The target is an RNA ligase domain-containing protein, or possibly one domain of it: MEFVPYPKTPRLKRDIVITEKLDGTNAQVVITKDDRLADEHIIAETYTPDGLLMTMRVGSRSRWITPGKTTDNYGFAQWCYENQAELFKLGEGQHFGEWYGQGIQRGYGLDHKRFALFNTARWGRHNPDTPKCCEVVPVLAQCSLVEVDDQLAYFRKHGSRAVPGFMRPEGIIVYHTASKQNFKVLLENDQLPKGLTE

The starting binder is a nanobody (VHH): QVQLQESGGGLVQAGGSLRLSCAASGYTSGIASTAWYRQAPGKEREFVAAIIRGGLTTYADSVKGRFTISRDNAKNTVYLQMNSLKPEDTAVYYCAARAPVRRRIYKYWGQGTQVTVSS

The two are predicted to dock like this:
Amino acid sequence: MEFVPYPKTPRLKRDIVITEKLDGTNAQVVITKDDRLADEHIIAETYTPDGLLMTMRVGSRSRWITPGKTTDNYGFAQWCYENQAELFKLGEGQHFGEWYGQGIQRGYGLDHKRFALFNTARWGRHNPDTPKCCEVVPVLAQCSLVEVDDQLAYFRKHGSRAVPGFMRPEGIIVYHTASKQNFKVLLENDQLPKGLTE
Amino acid sequence: QVQLQESGGGLVQAGGSLRLSCAASGYTSGIASTAWYRQAPGKEREFVAAIIRGGLTTYADSVKGRFTISRDNAKNTVYLQMNSLKPEDTAVYYCAARAPVRRRIYKYWGQGTQVTVSS
Repeated sequence: MEFVPYPKTPRLKRDIVITEKLDGTNAQVVITKDDRLADEHIIAETYTPDGLLMTMRVGSRSRWITPGKTTDNYGFAQWCYENQAELFKLGEGQHFGEWYGQGIQRGYGLDHKRFALFNTARWGRHNPDTPKCCEVVPVLAQCSLVEVDDQLAYFRKHGSRAVPGFMRPEGIIVYHTASKQNFKVLLENDQLPKGLTE
Repeated sequence: QVQLQESGGGLVQAGGSLRLSCAASGYTSGIASTAWYRQAPGKEREFVAAIIRGGLTTYADSVKGRFTISRDNAKNTVYLQMNSLKPEDTAVYYCAARAPVRRRIYKYWGQGTQVTVSS
């Protein structure tokens, strides 16, 4: 029987980043530099000036999607195909975000749909590297864990930052920087699973 | 599967022009992209230009502004118009196409065409 030591217990660091939790559908853009791998999920490809092939696949939370009546998810794959030149600026990697707006969950009163990137450390409204077709989830605060209730009250009072004037947003995401973990805090029924409300 | 045949190479004076052709046969409707590469003796093969489905083009910095890639879908042929040729452009030029077979995309190569630019 191998010895298993007790892990060290780190100090609780209180630094957090609070973002708006958008109520749409989880989406992703995956860009790969590899001309030896190819499958039916690739929706776009391009070359760099030094001849590297870059391929794009897109997905929902749980599956690859492609443009088409039965193969897409709220038109996200078609939107990615149409915006491929900008989306390739994301570079190699897996890029997660929220596909939200018209016809998706609470809709936000929008007449269109938006893709908001989750990685606020890499992307930003004022970052020139951020693809022009992309949003970034709003950063509401960079603060201490002890301030979460105050920040939530402010958010409730002022409504969505992503869509100013929309007063029924879903909630916030609390990112604990030291542990690199996210926690959701909902404005309604926070302690109940989604399927048990109403 | 796809078969590719290059043509249009030859000997030309510096400053001159050539147009290379890459004619595709077989399953040509599935071609996702076509690219030109070149290889000089004793050197590694290098990327020259590509055209993808939808018509977007990419050029290596060394040829940008001098070379133009284009496609004629009716003839299943991709062209490389090479203008203002330099001795450094001397190489065997290869076309390559990427096309699906079953659930995978494969890269198919032509046999190459020699381009020689004299000073």

The site spans an acidic target loop (Ala38 to Glu40), strands carrying Glu45, Tyr47 and Leu53, and a helical face from Tyr81 to Phe88. At the start, binder Ser33, Phe47, Ala50, Ile52 and Thr58 gather around target Tyr47. In the binder's CDR3 loop, Arg98 and Arg103 form salt bridges with target Glu45 and Glu40, respectively, while Ile105 rests against target Ala38 and Ile42.

Numbering is sequential along each chain, with no antibody scheme. All structures and binding changes here are computed predictions, not measurements. Every replacement is made in the binder, on the best design so far, called the template.

## Design 1: Ser33 and Arg103

Changing serine 33 to valine and arginine 103 to tyrosine is predicted to be very harmful. In the template, Ser33 of CDR1 hydrogen-bonds to target Glu45 and Tyr47. Valine lacks its hydroxyl, and tyrosine lacks the charge that pairs with target Glu40. No reliable complex emerges, and the two effects cannot be separated.

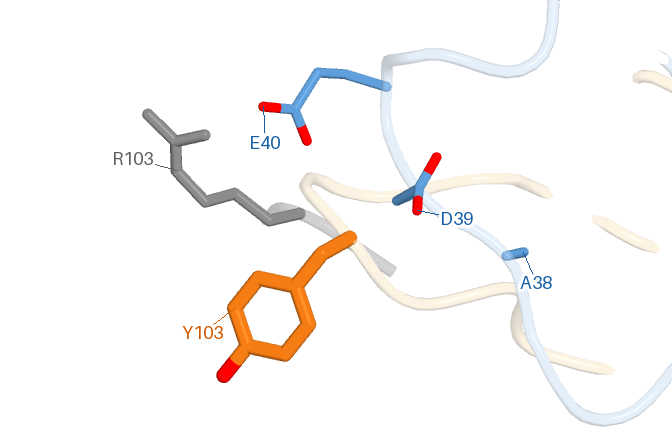
Arginine 103 to tyrosine, overlaid on the template's pose, with the old side chain gray, the new one orange, and target Ala38, Asp39 and Glu40 blue. Throughout, dashed lines are the polar contacts of just the one model drawn; the text follows the consensus of the predictions, so the two can differ.

## Design 2: Ile52 and Thr58

With isoleucine 52 to tyrosine and threonine 58 to serine, the design ranks far worse. Both original CDR2 residues lie against target Tyr47, and Thr58 also hydrogen-bonds to its backbone. Tyrosine may crowd this spot, while serine gives up a methyl group for packing, but the binder's placement is too uncertain to confirm either.

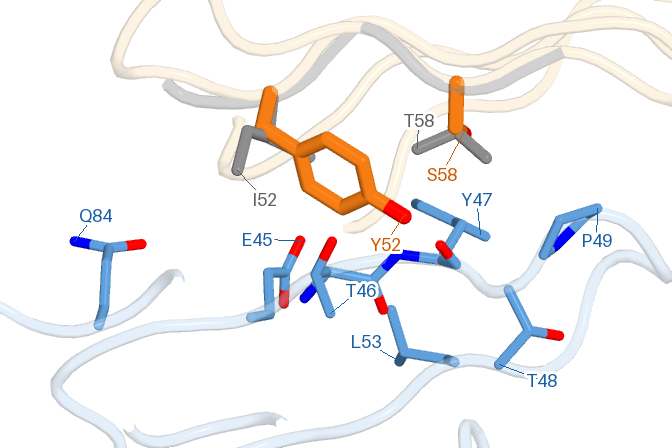
Isoleucine 52 to tyrosine and threonine 58 to serine, overlaid on the template's pose near target Glu45, Tyr47 and Pro49.

## Design 3: Ser33 and Thr58

Pairing serine 33 to threonine with threonine 58 to serine is predicted to be strongly deleterious. Both replacements keep a hydroxyl, yet the complex cannot be modelled with confidence. This suggests that exact shape matters around target Tyr47, where one position gains a methyl group and the other loses one.

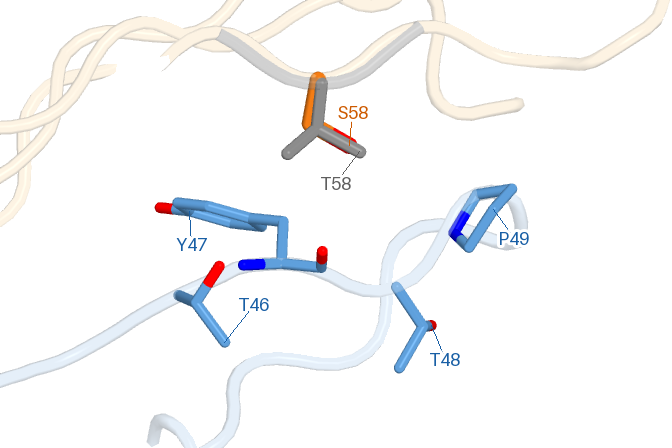
Threonine 58 to serine, overlaid on the template's pose beside target Thr46 to Pro49.

## Design 4: Ser33 and Lys107

The combination of serine 33 to arginine and lysine 107 to arginine ranks far worse. Binder Lys107 has no lasting target contact, so the likelier cause is a long arginine where serine fits against target Glu45 and Tyr47. There is no dependable pose to check this against, and the starting nanobody remains the template.

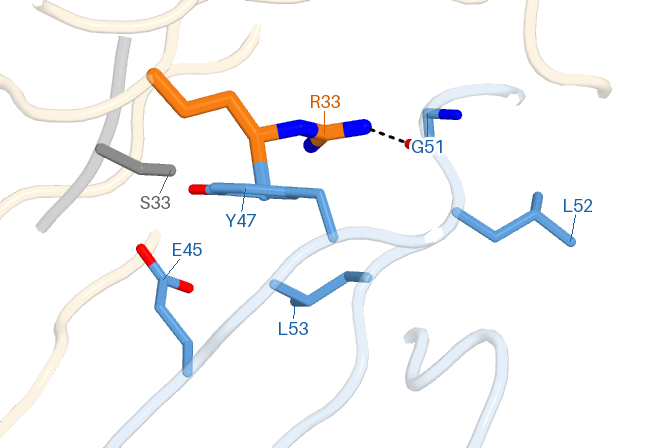
Serine 33 to arginine, near target Glu45, Tyr47 and Leu53.

## Design 5: Ala32

Alanine 32 to arginine is predicted to be helpful. In CDR1, alanine only grazes target Glu45, whereas arginine reaches the backbone of target Ile42 and hydrogen-bonds to it. That added link plausibly explains the gain, and this design becomes the template.

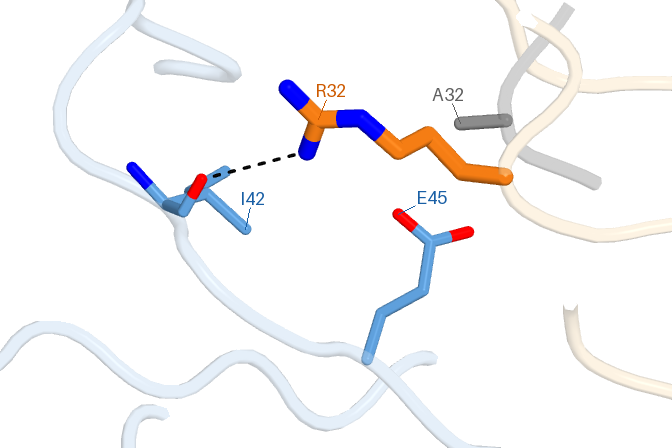
Alanine 32 to arginine, with target Ile42 and Glu45.

## Design 6: Arg53

The replacement of arginine 53 to aspartate, in CDR2, is predicted to be neutral. A faint contact with target Tyr81 becomes a hydrogen bond, and binder Leu56 settles against target Ala85. The contacts do not explain why these gains bring no benefit. The template keeps Arg53.

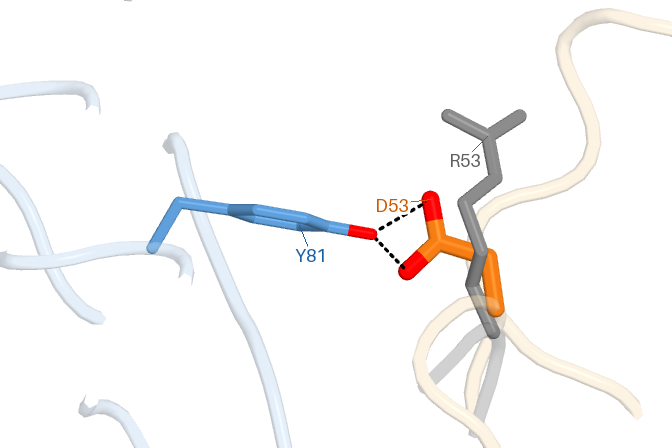
Arginine 53 to aspartate, beside target Tyr81.

## Design 7: Ile52 and Pro100

This design combines isoleucine 52 to asparagine with proline 100 to leucine, and it ranks better. In the current template, Ile52 only brushes the target, while the asparagine amide hydrogen-bonds to target Gln84 and the Glu45 backbone. Leu100 lies against target Glu40, where proline had no stable contact. Binder Arg53 and Leu56 also gain packing against target Tyr81 and Ala85, respectively. Either replacement could be responsible, and both are carried forward.

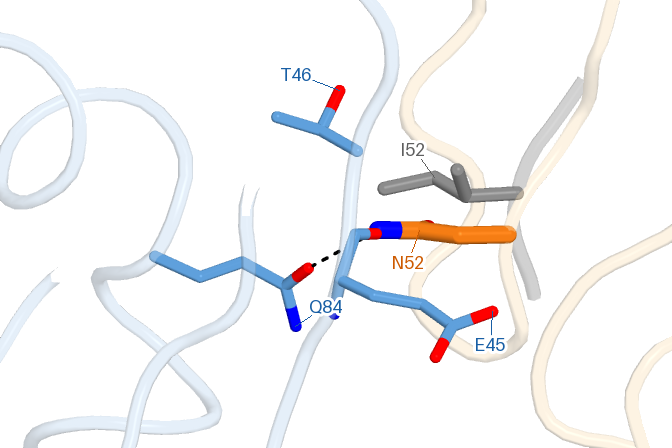
Isoleucine 52 to asparagine, with target Glu45, Thr46 and Gln84.

## Design 8: Arg98

Arginine 98 to asparagine is predicted to be harmful. Asparagine hydrogen-bonds to target Glu45 and Tyr47, but gives up the salt bridge to Glu45 and the packing against target Leu53. Binder Arg32 picks up a salt bridge to Glu45, while binder Ile105 loses its backbone hydrogen bond to target Ala38. The new bonds apparently cannot make up for arginine's reach and charge here, so Arg98 stays.

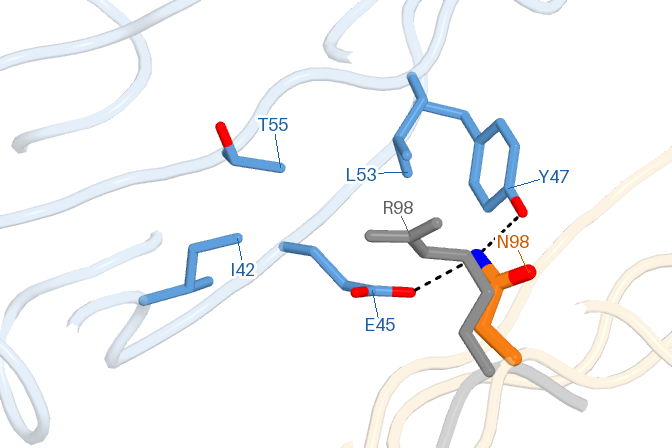
Arginine 98 to asparagine, among target Glu45, Tyr47 and Leu53.

## Design 9: Arg32 and Arg103

Together, arginine 32 to proline and arginine 103 to glutamine rank far worse. Proline loses the hydrogen bond to target Ile42. Glutamine only skims the acidic loop, without the salt bridge or backbone hydrogen bond to target Glu40. Binder Arg53, Arg98 and Ile105 also lose packing, suggesting a wider loosening that cannot be assigned to either replacement. Neither is kept.

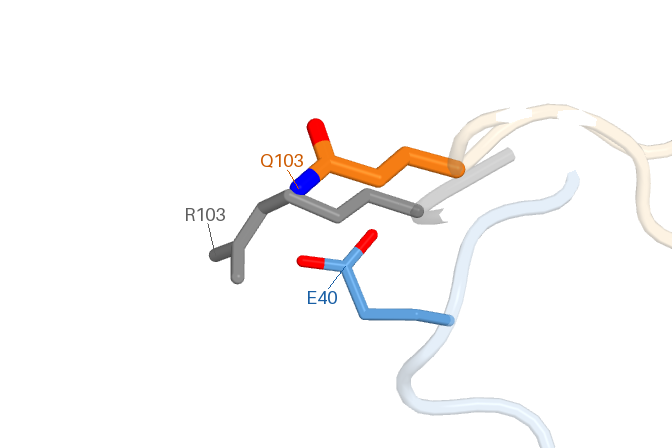
Arginine 103 to glutamine, beside target Glu40.

## Design 10: Arg103

On its own, arginine 103 to phenylalanine is predicted to be harmless. The ring still lies against target Glu40, though the salt bridge and backbone hydrogen bond disappear. Packing by a large side chain may therefore be enough here, and lost charge at this position probably does not explain designs 1 and 9. With no gain, the template retains Arg103.

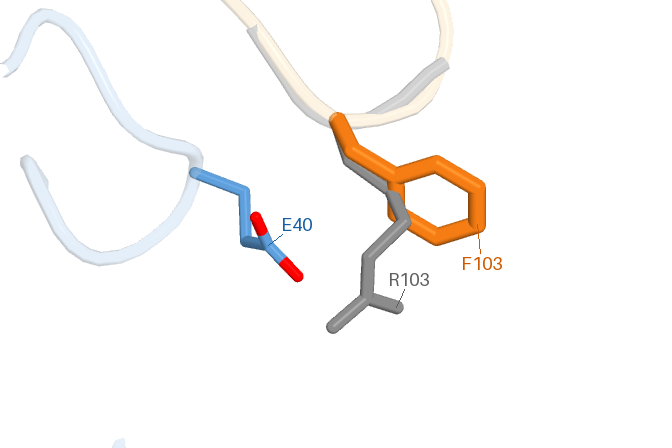
Arginine 103 to phenylalanine, beside target Glu40.

## Design 11: Ala35

With alanine 35 to valine, the design ranks about the same. Either side chain contacts target Tyr47, so there seems to be room for a little more bulk. Binder Ser33 gains packing against Tyr47, while binder Arg53 loses it against target Tyr81. The template is unchanged.

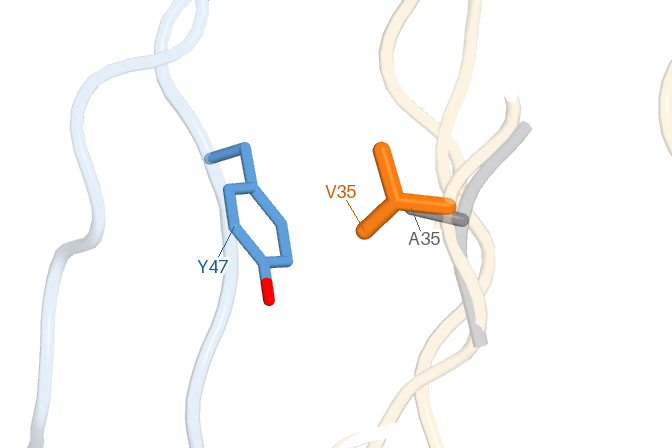
Alanine 35 to valine, next to target Tyr47.

## Design 12: Arg32 and Asn52

Changing arginine 32 to glutamine and asparagine 52 to phenylalanine is predicted to be highly deleterious. In the template, these positions hydrogen-bond to target Gln84 and the backbone of Ile42 and Glu45. The variant has no trustworthy pose and is dropped. As in design 2, a ring at position 52 may be too bulky, though neither design tests it alone.

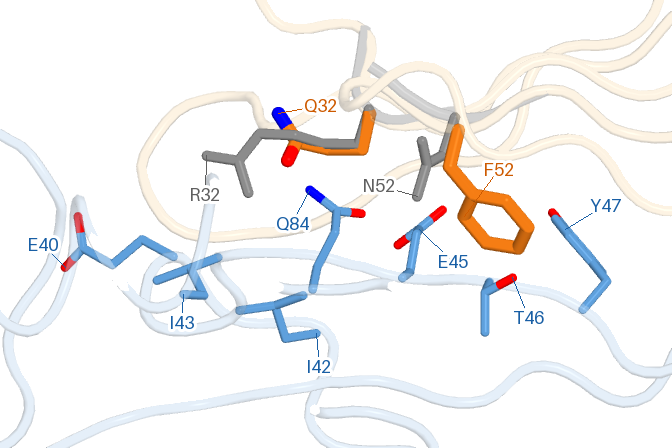
Asparagine 52 to phenylalanine and arginine 32 to glutamine, overlaid on the template's pose near target Ile42, Glu45 and Gln84.

## Design 13: Arg103 and Ile105

A design carrying arginine 103 to tyrosine and isoleucine 105 to asparagine ranks far worse. Tyrosine keeps only packing against target Glu40, much like the tolerated phenylalanine. Asn105 trades contacts with target Ala38 and Ile42 for hydrogen bonds to the backbone of target Arg36 and Leu37, and binder Leu100 comes off Glu40. Losing the hydrophobic isoleucine seems the likelier cause, and the template stands.

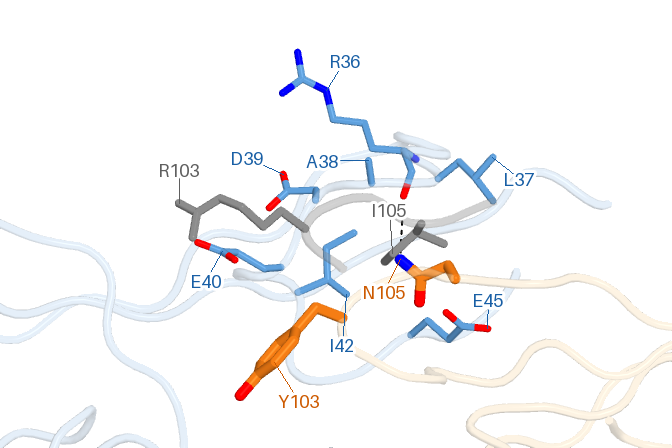
Isoleucine 105 to asparagine and arginine 103 to tyrosine, with target Arg36 to Glu40 and Ile42.

## Design 14: Ile105

Isoleucine 105 to lysine is predicted to be very harmful. Lysine hydrogen-bonds to the backbone of target Leu37, but loses the packing against Ala38 and Ile42 and the backbone bond to Ala38. Binder Arg53, Arg98 and Leu100 lose packing too. This single replacement supports the idea that Ile105 is a hydrophobic anchor for CDR3, and isoleucine stays.

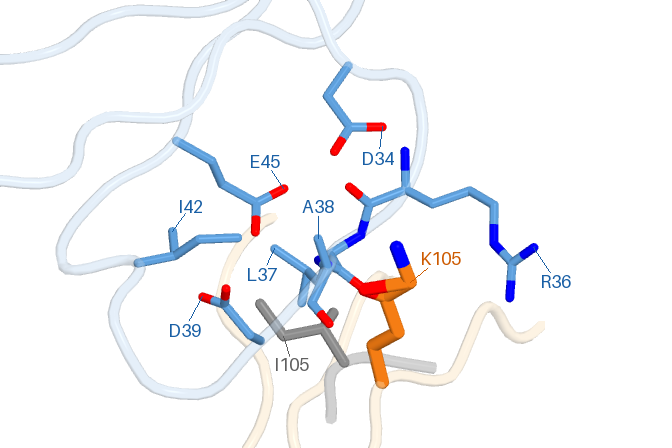
Isoleucine 105 to lysine, near target Leu37, Ala38 and Ile42.

## Design 15: Ser33

The replacement of serine 33 to proline ranks far worse. Proline has no hydroxyl to offer target Glu45 and Tyr47, and its ring may also distort CDR1. The binder can no longer be placed reliably, and the template keeps Ser33.

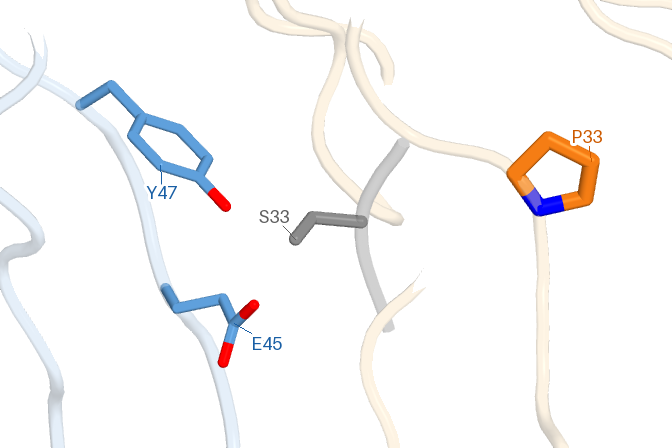
Serine 33 to proline, overlaid on the template's pose beside target Glu45 and Tyr47.

## Design 16: Arg32 and Asn52

Combining arginine 32 to glutamate with asparagine 52 to threonine is predicted to be beneficial. Both positions give up their hydrogen bonds to the target. Glu32 still lies against target Glu45, and Thr52 fits against Glu45 and Tyr47. Elsewhere, binder Arg53 gains a hydrogen bond to the backbone of target Ile43, while binder Ser33 and Leu56 add packing against target Tyr47 and Gln84, respectively. A closer overall fit may outweigh the lost bonds and the neighbouring negative charges, but neither replacement can be credited alone. Both enter the template.

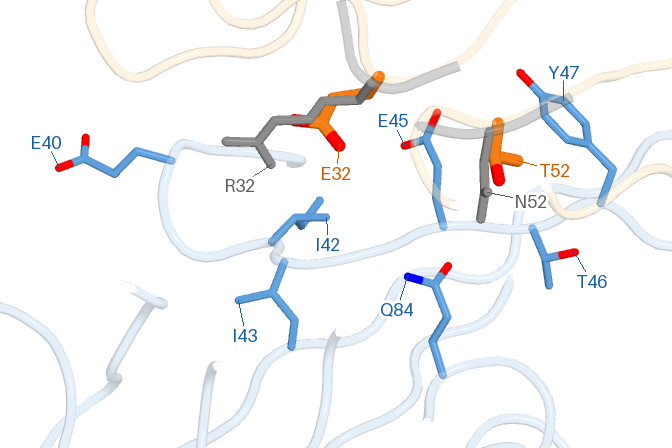
Asparagine 52 to threonine and arginine 32 to glutamate, with target Ile42, Ile43, Glu45, Tyr47 and Gln84.

## The final design

Design 16 is the best overall, ranking far better than the start, with a confidently predicted interface. It carries alanine 32 to glutamate, isoleucine 52 to threonine and proline 100 to leucine.

Its sequence is: QVQLQESGGGLVQAGGSLRLSCAASGYTSGIESTAWYRQAPGKEREFVAAITRGGLTTYADSVKGRFTISRDNAKNTVYLQMNSLKPEDTAVYYCAARALVRRRIYKYWGQGTQVTVSS

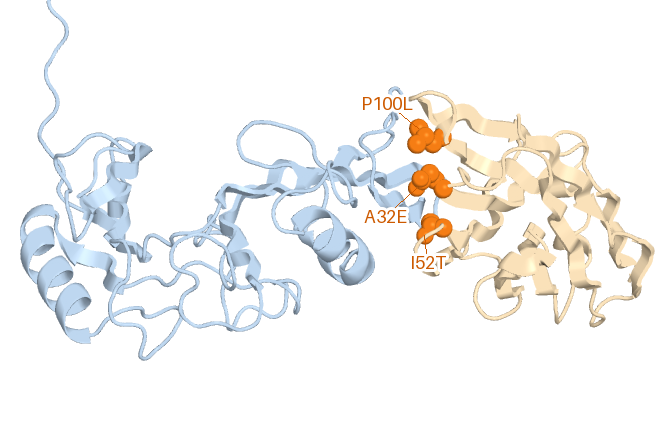
The final complex, with the target pale blue, the binder pale orange, and side chains that differ from the start as orange spheres.

## What the predictions favor

The predictions favor a close fit around target Glu45 and Tyr47. Binder Ser33 hydrogen-bonds to both, and Arg98 supplies a long, positive partner for Glu45. Binder Ala35, Phe47, Ala50, Thr52 and Thr58 surround Tyr47. Beyond this core, hydrophobic Ile105 of the binder holds target Ala38 and Ile42, while Leu100 meets target Glu40 and Leu56 covers the helical face.

Other binder positions allow more choice. Position 103 accepts arginine or phenylalanine, position 35 alanine or valine, and position 53 arginine or aspartate. Both arginine and glutamate appear at position 32 in improved designs, so this acidic site does not simply reward positive charge. Compact polar residues look best at position 52, though that evidence comes only from paired replacements.

The predictions argue against replacing binder Ser33, shortening Arg98 or making position 105 polar or charged. Aromatic rings at 52 and serine at 58 are also suspect, although never tested alone. New hydrogen bonds are no guarantee of a better rank when they cost existing packing.